The starting design was a 65-residue minibinder, an N-terminal loop followed by two helices, set against a DUF4864 domain-containing protein from Hyphomicrobiales. Its loop lay on the target's strands, while its helices rested on a mostly helical part of the surface.

Target sequence: MFAIIALGRAEEPVDTAQIIIRKQIMAFLNDDAAAAYSFASPEIQGKFRNEDLFFEMVKRTYQPVYRPGNFAFGRNKVVGDQVIQEVLITGPDGKDWTAIYQLVKQPDGTYRINGVRILQSAPGPAI

Starting design: SDDELFRNPEENVEGTIKIMIKLEKELAEKIKNNPSGKPSKEIKTIIEILKILFPMFIEKIKKLQ

The predicted pose of the binder on its target:
């Protein structure tokens, strides 16, 4: 019974989303503005009209995803053509971050990052 | 829960305001430390980012209504 339920799930979108998030983080780590920009959705690219402007915005305002220490994929959800992926990011000063990525399927079947919400976690466990 | 994960990123008004405040502080500091008095490339970049973020912030406020 459990095997039948697992076989009915569409796991490819989540795997694809995680690969794309990992590739964009690698692009930031390599300071590769063109690669990092290429994973952004058309909506984001329409607002940030060039790679360098997008890159500078992330660098100045989304520092945990620009220079993460360690990261791990957390919870996720597939909703239609969207994948919502939690990314748990560790910081060097005892601060932990949660980045919530929204990826959206494009007409050609690929996915692009349409939004990232960053939340700072408490340094210790909740009491 | 999954409901928190599904929440629209555009509803993150507090995060957007914090980013804008951080950039305005950085801008003020760079203007103060600019010995030529002419806008540097960095100053122009920060201004351009803020011009994009302000309409995005207004759009997020409208969606909460």
């Amino acid at each position: 019974m459990f095997a039948i339920i697992a076989l009915g799930r569409a796991e490819e979108p989540v795997d694809t989303a995680q690969i794309i998030i990992r590739k964009q983080i690698m692009a930031f780590l390599n300071d590769d503005a063109a690669a990092a920009y290429s994973f952004a959705s058309p909506e984001i690219q329409g607002k940030f009209r060039n790679e360098d402007l997008f890159f500078e915005m992330v660098k100045r305002t989304y520092q945990p995803v620009y220079r993460p220490g360690n990261f791990a994929f957390g919870r996720n959800k597939v909703v239609g053509d969207q994948v919502i992926q939690e990314v748990l990011i560790t910081g060097p000063d005892g601060k932990d971050w949660t980045a919530i990525y929204q990826l959206v399927k494009q007409p050609d079947g690929t996915y692009r990052i349409n939004g990232v919400r960053i939340l700072q976690s408490a340094p210790g466990p909740a009491i | 829960s999954d409901d928190e994960l599904f929440r629209n990123p555009e509803e993150n008004v507090e995060g957007t305001i914090k980013i804008m405040i951080k950039l305005e502080k950085e801008l003020a500091e760079k203007i103060k430390n600019n010995p030529s008095g002419k806008p540097s490339k960095e100053i122009k970049t920060i201004i351009e980012i803020l011009k994009i973020l302000f309409p995005m912030f207004i759009e997020k406020i409208k969606k909460l209504q």

In the binder's loop, L5 lay against target R75 and I84, F6 against target V79, and N12 against target R117. The first helix met target R60, T61 and Y62, and the second covered target K47, F48, L53, E56, M57 and R60. Each round introduced mutations into the template, meaning the best design up to that point. All structures and effects described here came from computational prediction of the interface, and none was confirmed by experiment.

Round 1 made the mutation L23Q in the first helix, where the leucine had rested against target R60 and T61. Predicted binding moved downward relative to the template. The variant could not be placed on the target with confidence. A plausible reading was that the hydrocarbon portions of the arginine and threonine suited leucine better than a polar amide, which is costly to remove from water.

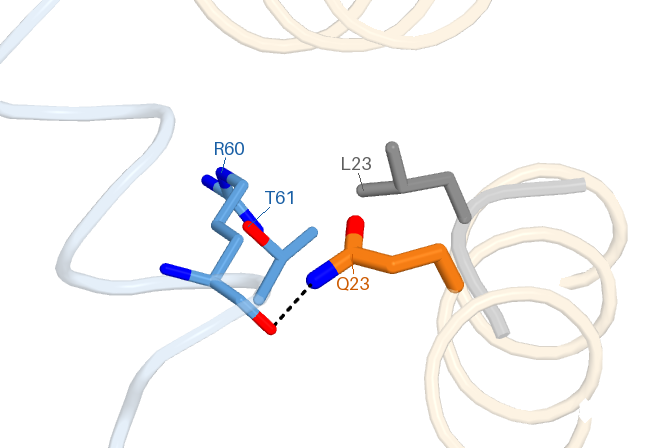
L23Q beside target R60 and T61, with the old side chain gray, the new one orange and target residues blue. These views use one predicted model apiece and draw its polar contacts as dashes; the text counts only contacts that most of the models share.

Round 2 combined E4K/E26A/E59W. Binder E4 had only grazed target R117, whereas E26 and E59 had formed salt bridges with target R60 and K47, respectively. The binder bearing these mutations was predicted to engage the target less tightly than the template did. No reliable pose emerged. Removing two salt bridges was a likely cause, although the three mutations could not be judged separately.

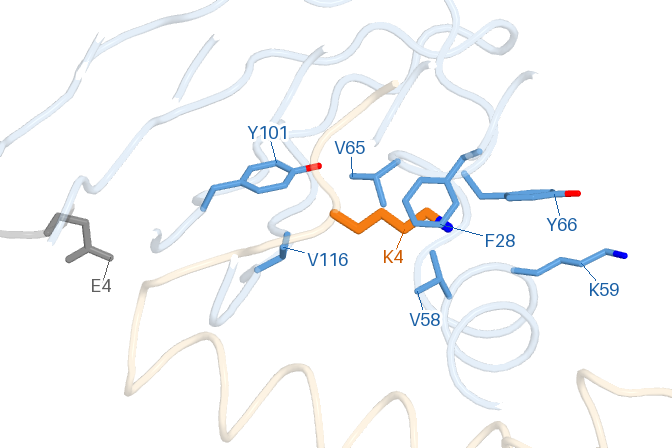
E4K, with the variant overlaid on the template's pose and target residues including V58, K59 and Y66 drawn.

Round 3 altered the first helix with I19N/K22R/E26R. Binder I19 had lain against target T61 and Y62, K22 had hydrogen-bonded to the backbone of target R60, and E26 had paired with that arginine's charge. Computed binding went down, and the arrangement of the complex became uncertain. The set made a hydrophobic contact polar and put a positive charge where a negative one had faced the arginine, and either change might have contributed.

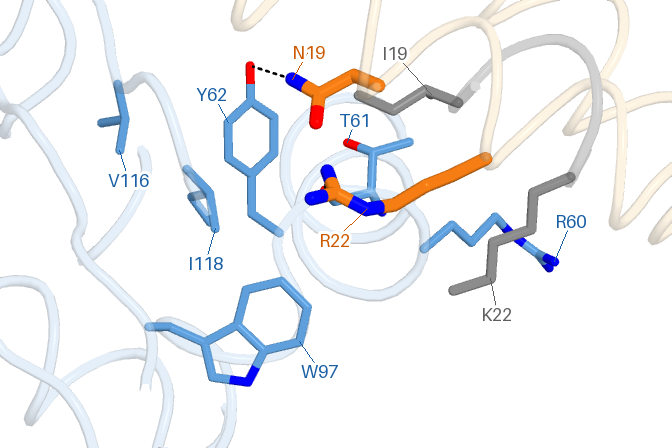
I19N and K22R with target residues including R60, T61 and Y62.

Round 4 introduced L53M in the binder's second helix, at a leucine that just reached target F48. The complex was expected to form as readily as before, and the template was kept. Methionine brushed target F48, M57 and Y62 without settling firmly against any of them. Its flexible chain apparently offered reach but little additional packing.

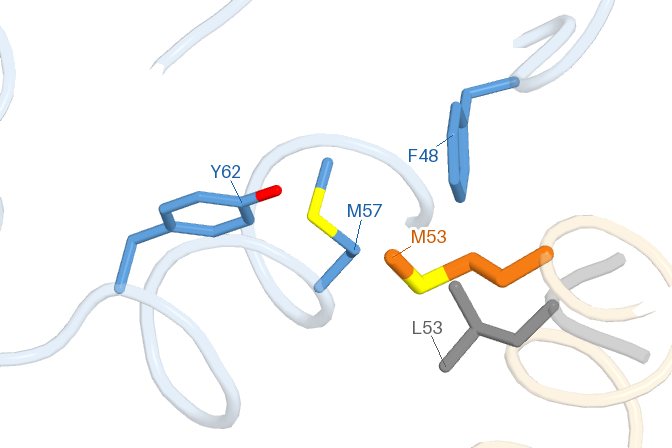
Binder mutation L53M near target F48, M57 and Y62.

Round 5 tested V13L, at a first-helix position with no persistent target contact. Against the template, the variant was equivalent in the prediction, and it was not carried forward. Leucine found no steady partner either, so the extra carbon probably had nothing to contribute to the interface.

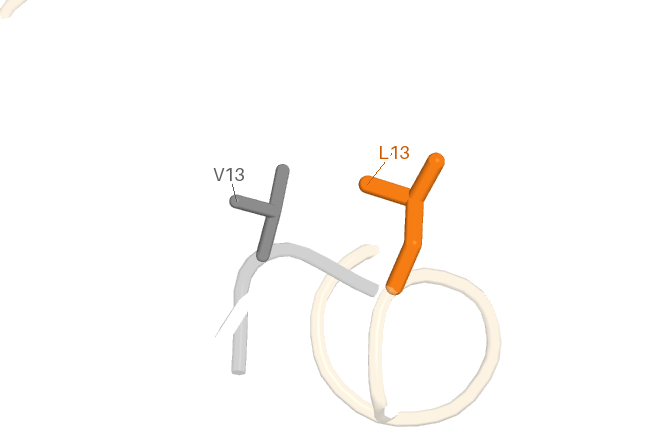
V13L, with no target residue near enough to be drawn.

Round 6 brought together K22L/I49T/E59Q. Binder K22 had bonded to the backbone of target R60, I49 had nestled among target L53, E56 and M57, and E59 had paired with target K47. The set weakened the modelled interaction, leaving no dependable picture of the new contacts. The lysine's hydrogen bond, the isoleucine's hydrophobic bulk and the glutamate's charge were all candidates for what was missed.

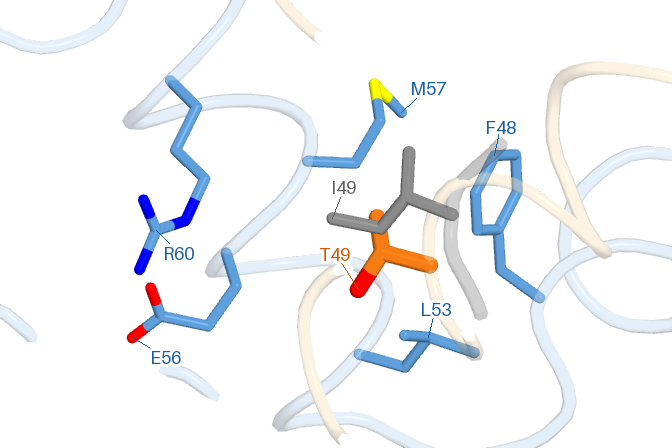
I49T, with the variant overlaid on the template's pose and target residues including L53, E56 and M57 drawn.

Round 7 made the loop mutation R7K, where the binder's arginine had stood near the like charge of target R117. Predicted binding moved neither up nor down, and the arginine stayed in the template. Lysine made only glancing contact with target R117. Since the exchange preserved the positive charge, it presumably changed the local electrostatics little.

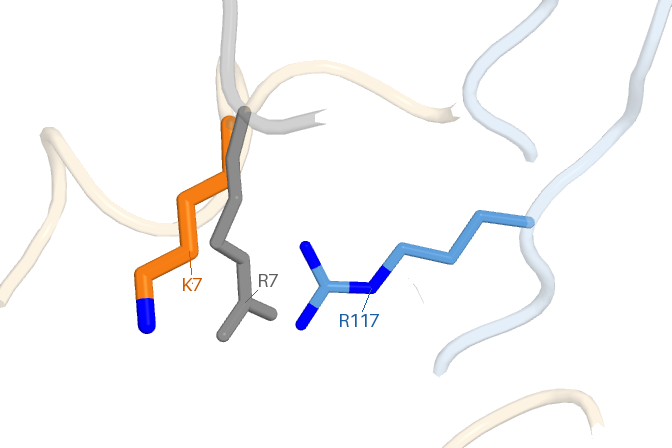
R7K beside target R117.

Round 8 applied S1E/I52R/E59V. Binder S1 had lightly touched target R75, I52 had sat against target K47, F48 and L53, and E59 had formed its salt bridge with target K47. This binder was predicted to engage the target less tightly than the template did, and its position was unresolved. An arginine may have been unwelcome beside a lysine and two hydrophobic residues, but the lost salt bridge was another possible explanation.

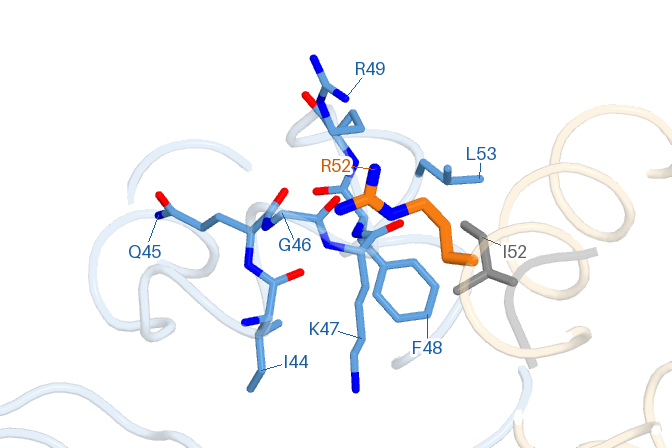
I52R, with the variant overlaid on the template's pose and target residues including K47, F48 and L53 drawn.

Round 9 examined N12H/E26L/E42R. Binder N12 had leaned on target R117, while E26 had formed a salt bridge with target R60 and E42 had skimmed the same arginine. Binding went down in the prediction, with no trustworthy pose to inspect. Removing two acidic groups near target R60 and adding a basic one plausibly disfavored association, though the histidine's share remained unknown.

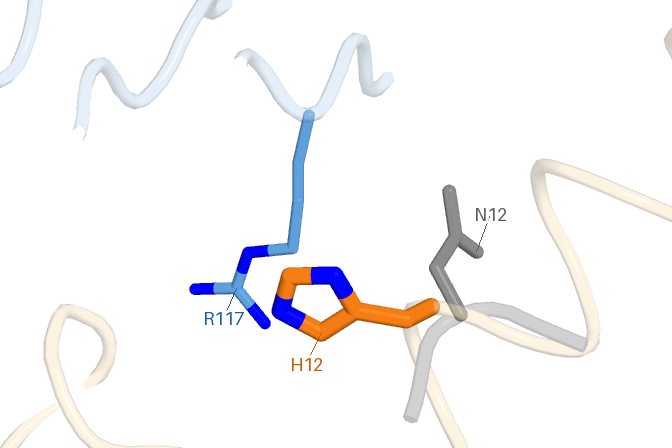
N12H beside target R117.

Round 10 changed N12 alone, with N12D replacing the amide that had lain against target R117. The complex was predicted to form more readily, and this variant became the template. Aspartate kept the contact and added a salt bridge to the arginine. Nearby, binder R7 gained packing against target R117, N8 a hydrogen bond to target Q82, and P9 a contact with target G115. Because aspartate has nearly the shape of asparagine, the gain probably came from its charge, which may also have helped seat the surrounding loop.

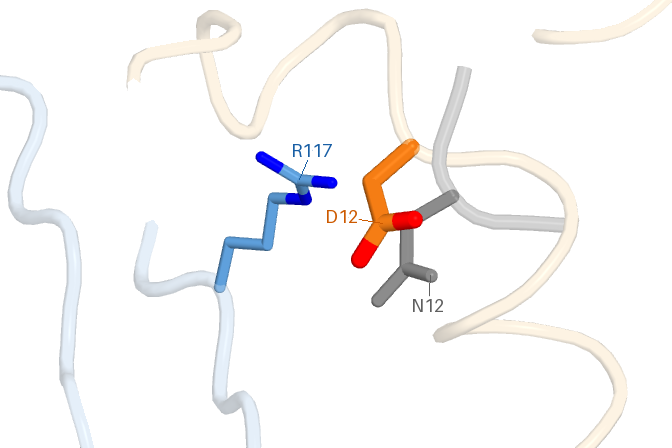
N12D beside target R117.

Round 11 placed I19P in the first helix, where isoleucine had covered target T61 and Y62. Compared with the template, predicted binding was weaker. Proline retained only the contact with target T61, and the binder's loop lost contacts with target Q82, Q102 and R117. Proline has less reach than isoleucine and lacks the backbone NH used in helical hydrogen bonding, so both reduced packing and a disturbed helix were reasonable explanations.

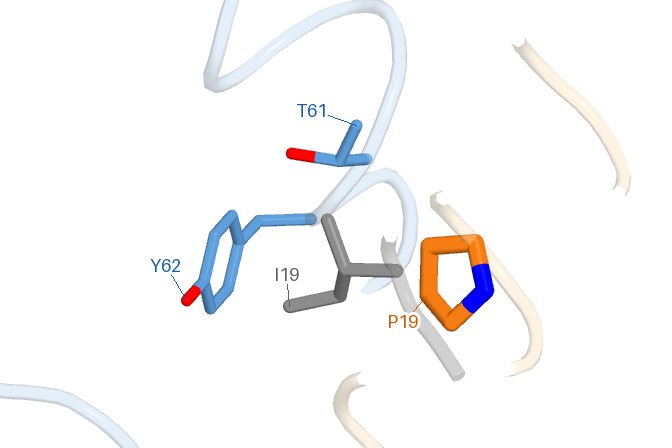
I19P beside target T61 and Y62.

Round 12 combined L5F/P9R/M56K. In this template, binder L5 had made a backbone hydrogen bond to target R117, P9 had fitted among target I100, Q102, G115, V116 and R117, and M56 had lain along target K47. Together the mutations weakened the computed interaction. Phenylalanine spread over target R75, N76, I84 and E86, but the new arginine only grazed target N114 and R117, and the lysine had no steady partner. Elsewhere, binder L53 gained packing while R7, N8 and L23 lost contacts. Losing the compact proline, or bringing a positive charge toward target K47, may have outweighed whatever the aromatic ring added.

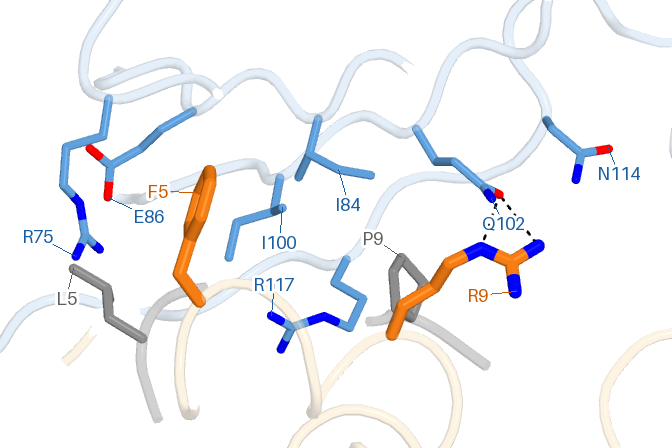
L5F and P9R, with the old binder overlaid on the new pose and target residues including R75, I84, N114 and R117 drawn.

Round 13 tried M56F, replacing the second-helix methionine that had rested on target K47. Modelled binding moved downward from the template's. The ring still met target K47, but binder loop residues F6, R7 and N8 lost contacts with target K77, R117 and Q82, respectively. The local contact did not explain the result, although a rigid ring might have shifted how the whole binder sat.

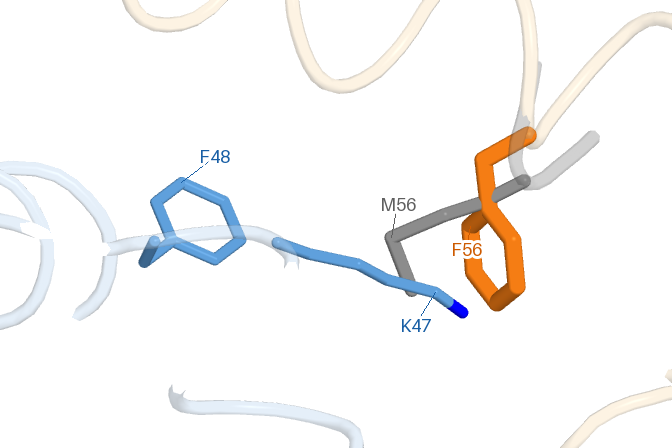
M56F beside target K47 and F48.

Round 14 returned to the binder leucine at the edge of target F48, with L53F. The resulting binder was expected to engage the target more tightly than the template did, and it took the template's place. Phenylalanine packed against target F48 and M57. A broad aromatic ring seemed to fill a hydrophobic space that leucine, and methionine in round 4, had only skirted.

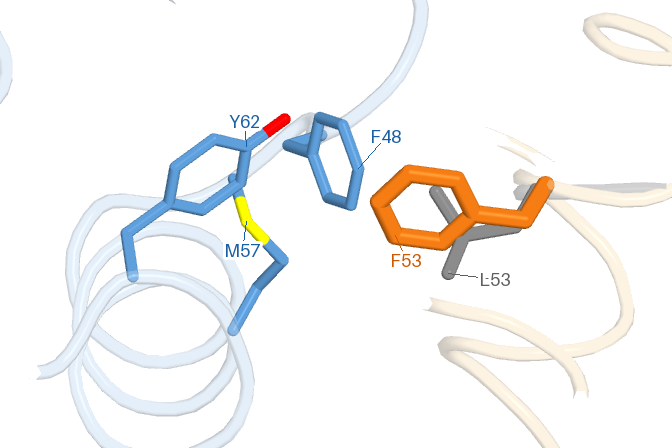
Binder mutation L53F near target F48, M57 and Y62.

Round 15 introduced E24L at a first-helix position that had no lasting contact with the target. Predicted binding went up, and the mutation joined N12D and L53F in the template. Leucine made no lasting contact either, so the interface offered no direct explanation. Its preference for helices, or the removal of a charge, might have acted through the binder's own fold.

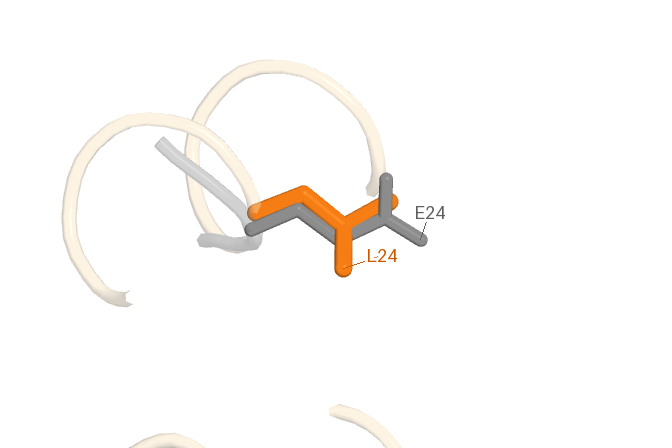
E24L, with no target residue near enough to be drawn.

Round 16 shortened a second-helix side chain with I52V, where isoleucine had been touching target K47 and F48. The complex was computed to form as readily as the template's, and isoleucine was retained. Valine held both contacts, although binder L5 and E10 lost their packing against target R75 and Q102, respectively. The smaller branched hydrophobe appeared sufficient for this patch.

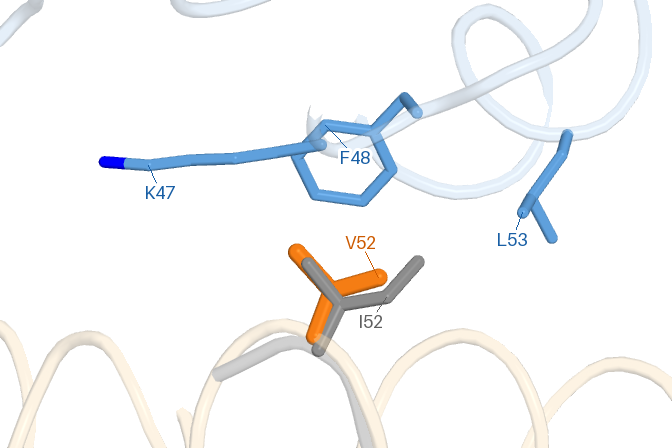
I52V near target K47, F48 and L53.

Round 17 applied L5N/E48D/P55E. Binder L5 had rested on target R75 and E48 on target L53, while P55, in the second helix, had no steady partner. The set strengthened the predicted interaction and was carried forward whole. Asparagine made a backbone hydrogen bond to target R117 and lay against target L119, aspartate scarcely reached target L53, and the new glutamate made no consistent contact. Binder F6 gained contacts with target E86 and I100, while E10 gave up some with target Q102 and N114, and E59 replaced E10 near the like charge of target E43. A reseated loop or the removal of a proline from the helix could have accounted for the gain, but no mutation was tested alone.

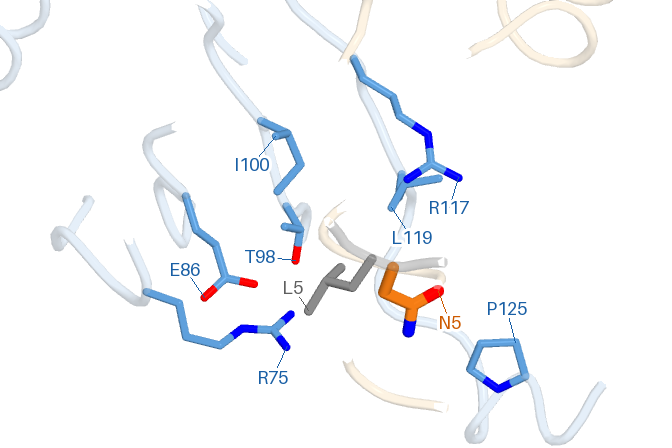
L5N with target residues including R75, R117 and L119.

Round 18 made the loop mutation F6L, where the ring had spanned target R75, N76, K77, I84, E86 and I100. Against the template, predicted binding was equivalent, and phenylalanine was kept. Leucine packed only against target R75 and N76, and binder I49 lost its contact with target L53. The reduced contacts did not account for the unchanged outcome, which suggested that the ring's wide footprint overstated its importance.

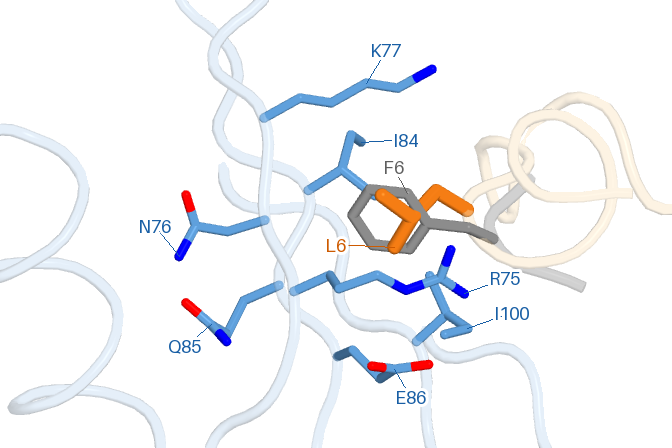
F6L with target residues including R75, N76, K77 and I84.

The best design overall was the template from round 17, which carried L5N/N12D/E24L/E48D/L53F/P55E. It was predicted to bind far better than the starting design, and its interface was modelled with confidence.

Final design: SDDENFRNPEEDVEGTIKIMIKLLKELAEKIKNNPSGKPSKEIKTIIDILKIFFEMFIEKIKKLQ

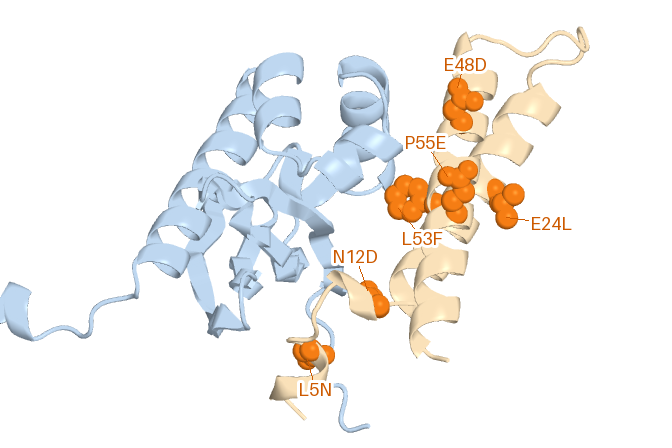
The final complex, with the target pale blue, the binder pale orange and side chains that differ from the start as orange spheres.

Taken together, the predictions favored a binder that met this target's basic residues with acidic ones. The clearest case was binder D12 opposite target R117. In the final design, binder E26 and E42 also paired with target R60, and E59 with target K47. Every set that removed one of those glutamates fared worse, although none was changed alone. On the target's strands, the favored loop had a compact P9 against target I100 and V116, hydrogen bonds from N8 and E10 to target Q82 and Q102, and backbone hydrogen bonds to target R75 and R117. Binder position 6 accepted either phenylalanine or leucine.

On the helical patch, the predictions favored hydrophobic side chains matched to each site: an aromatic ring at binder position 53 against target F48, M57 and Y62, aliphatic I19 and L23 over target T61, and isoleucine or valine at binder position 52. Methionine was preferred to phenylalanine at binder position 56, and keeping I49 against target L53 and M57 had support only from a combined mutation. Leucine was also favored at binder position 24, despite making no steady target contact. The predictions argued against polar or charged replacements at the helices' hydrophobic contacts, proline at binder position 19 and, on the evidence of combined mutations, new positive charges facing target K47 or R60.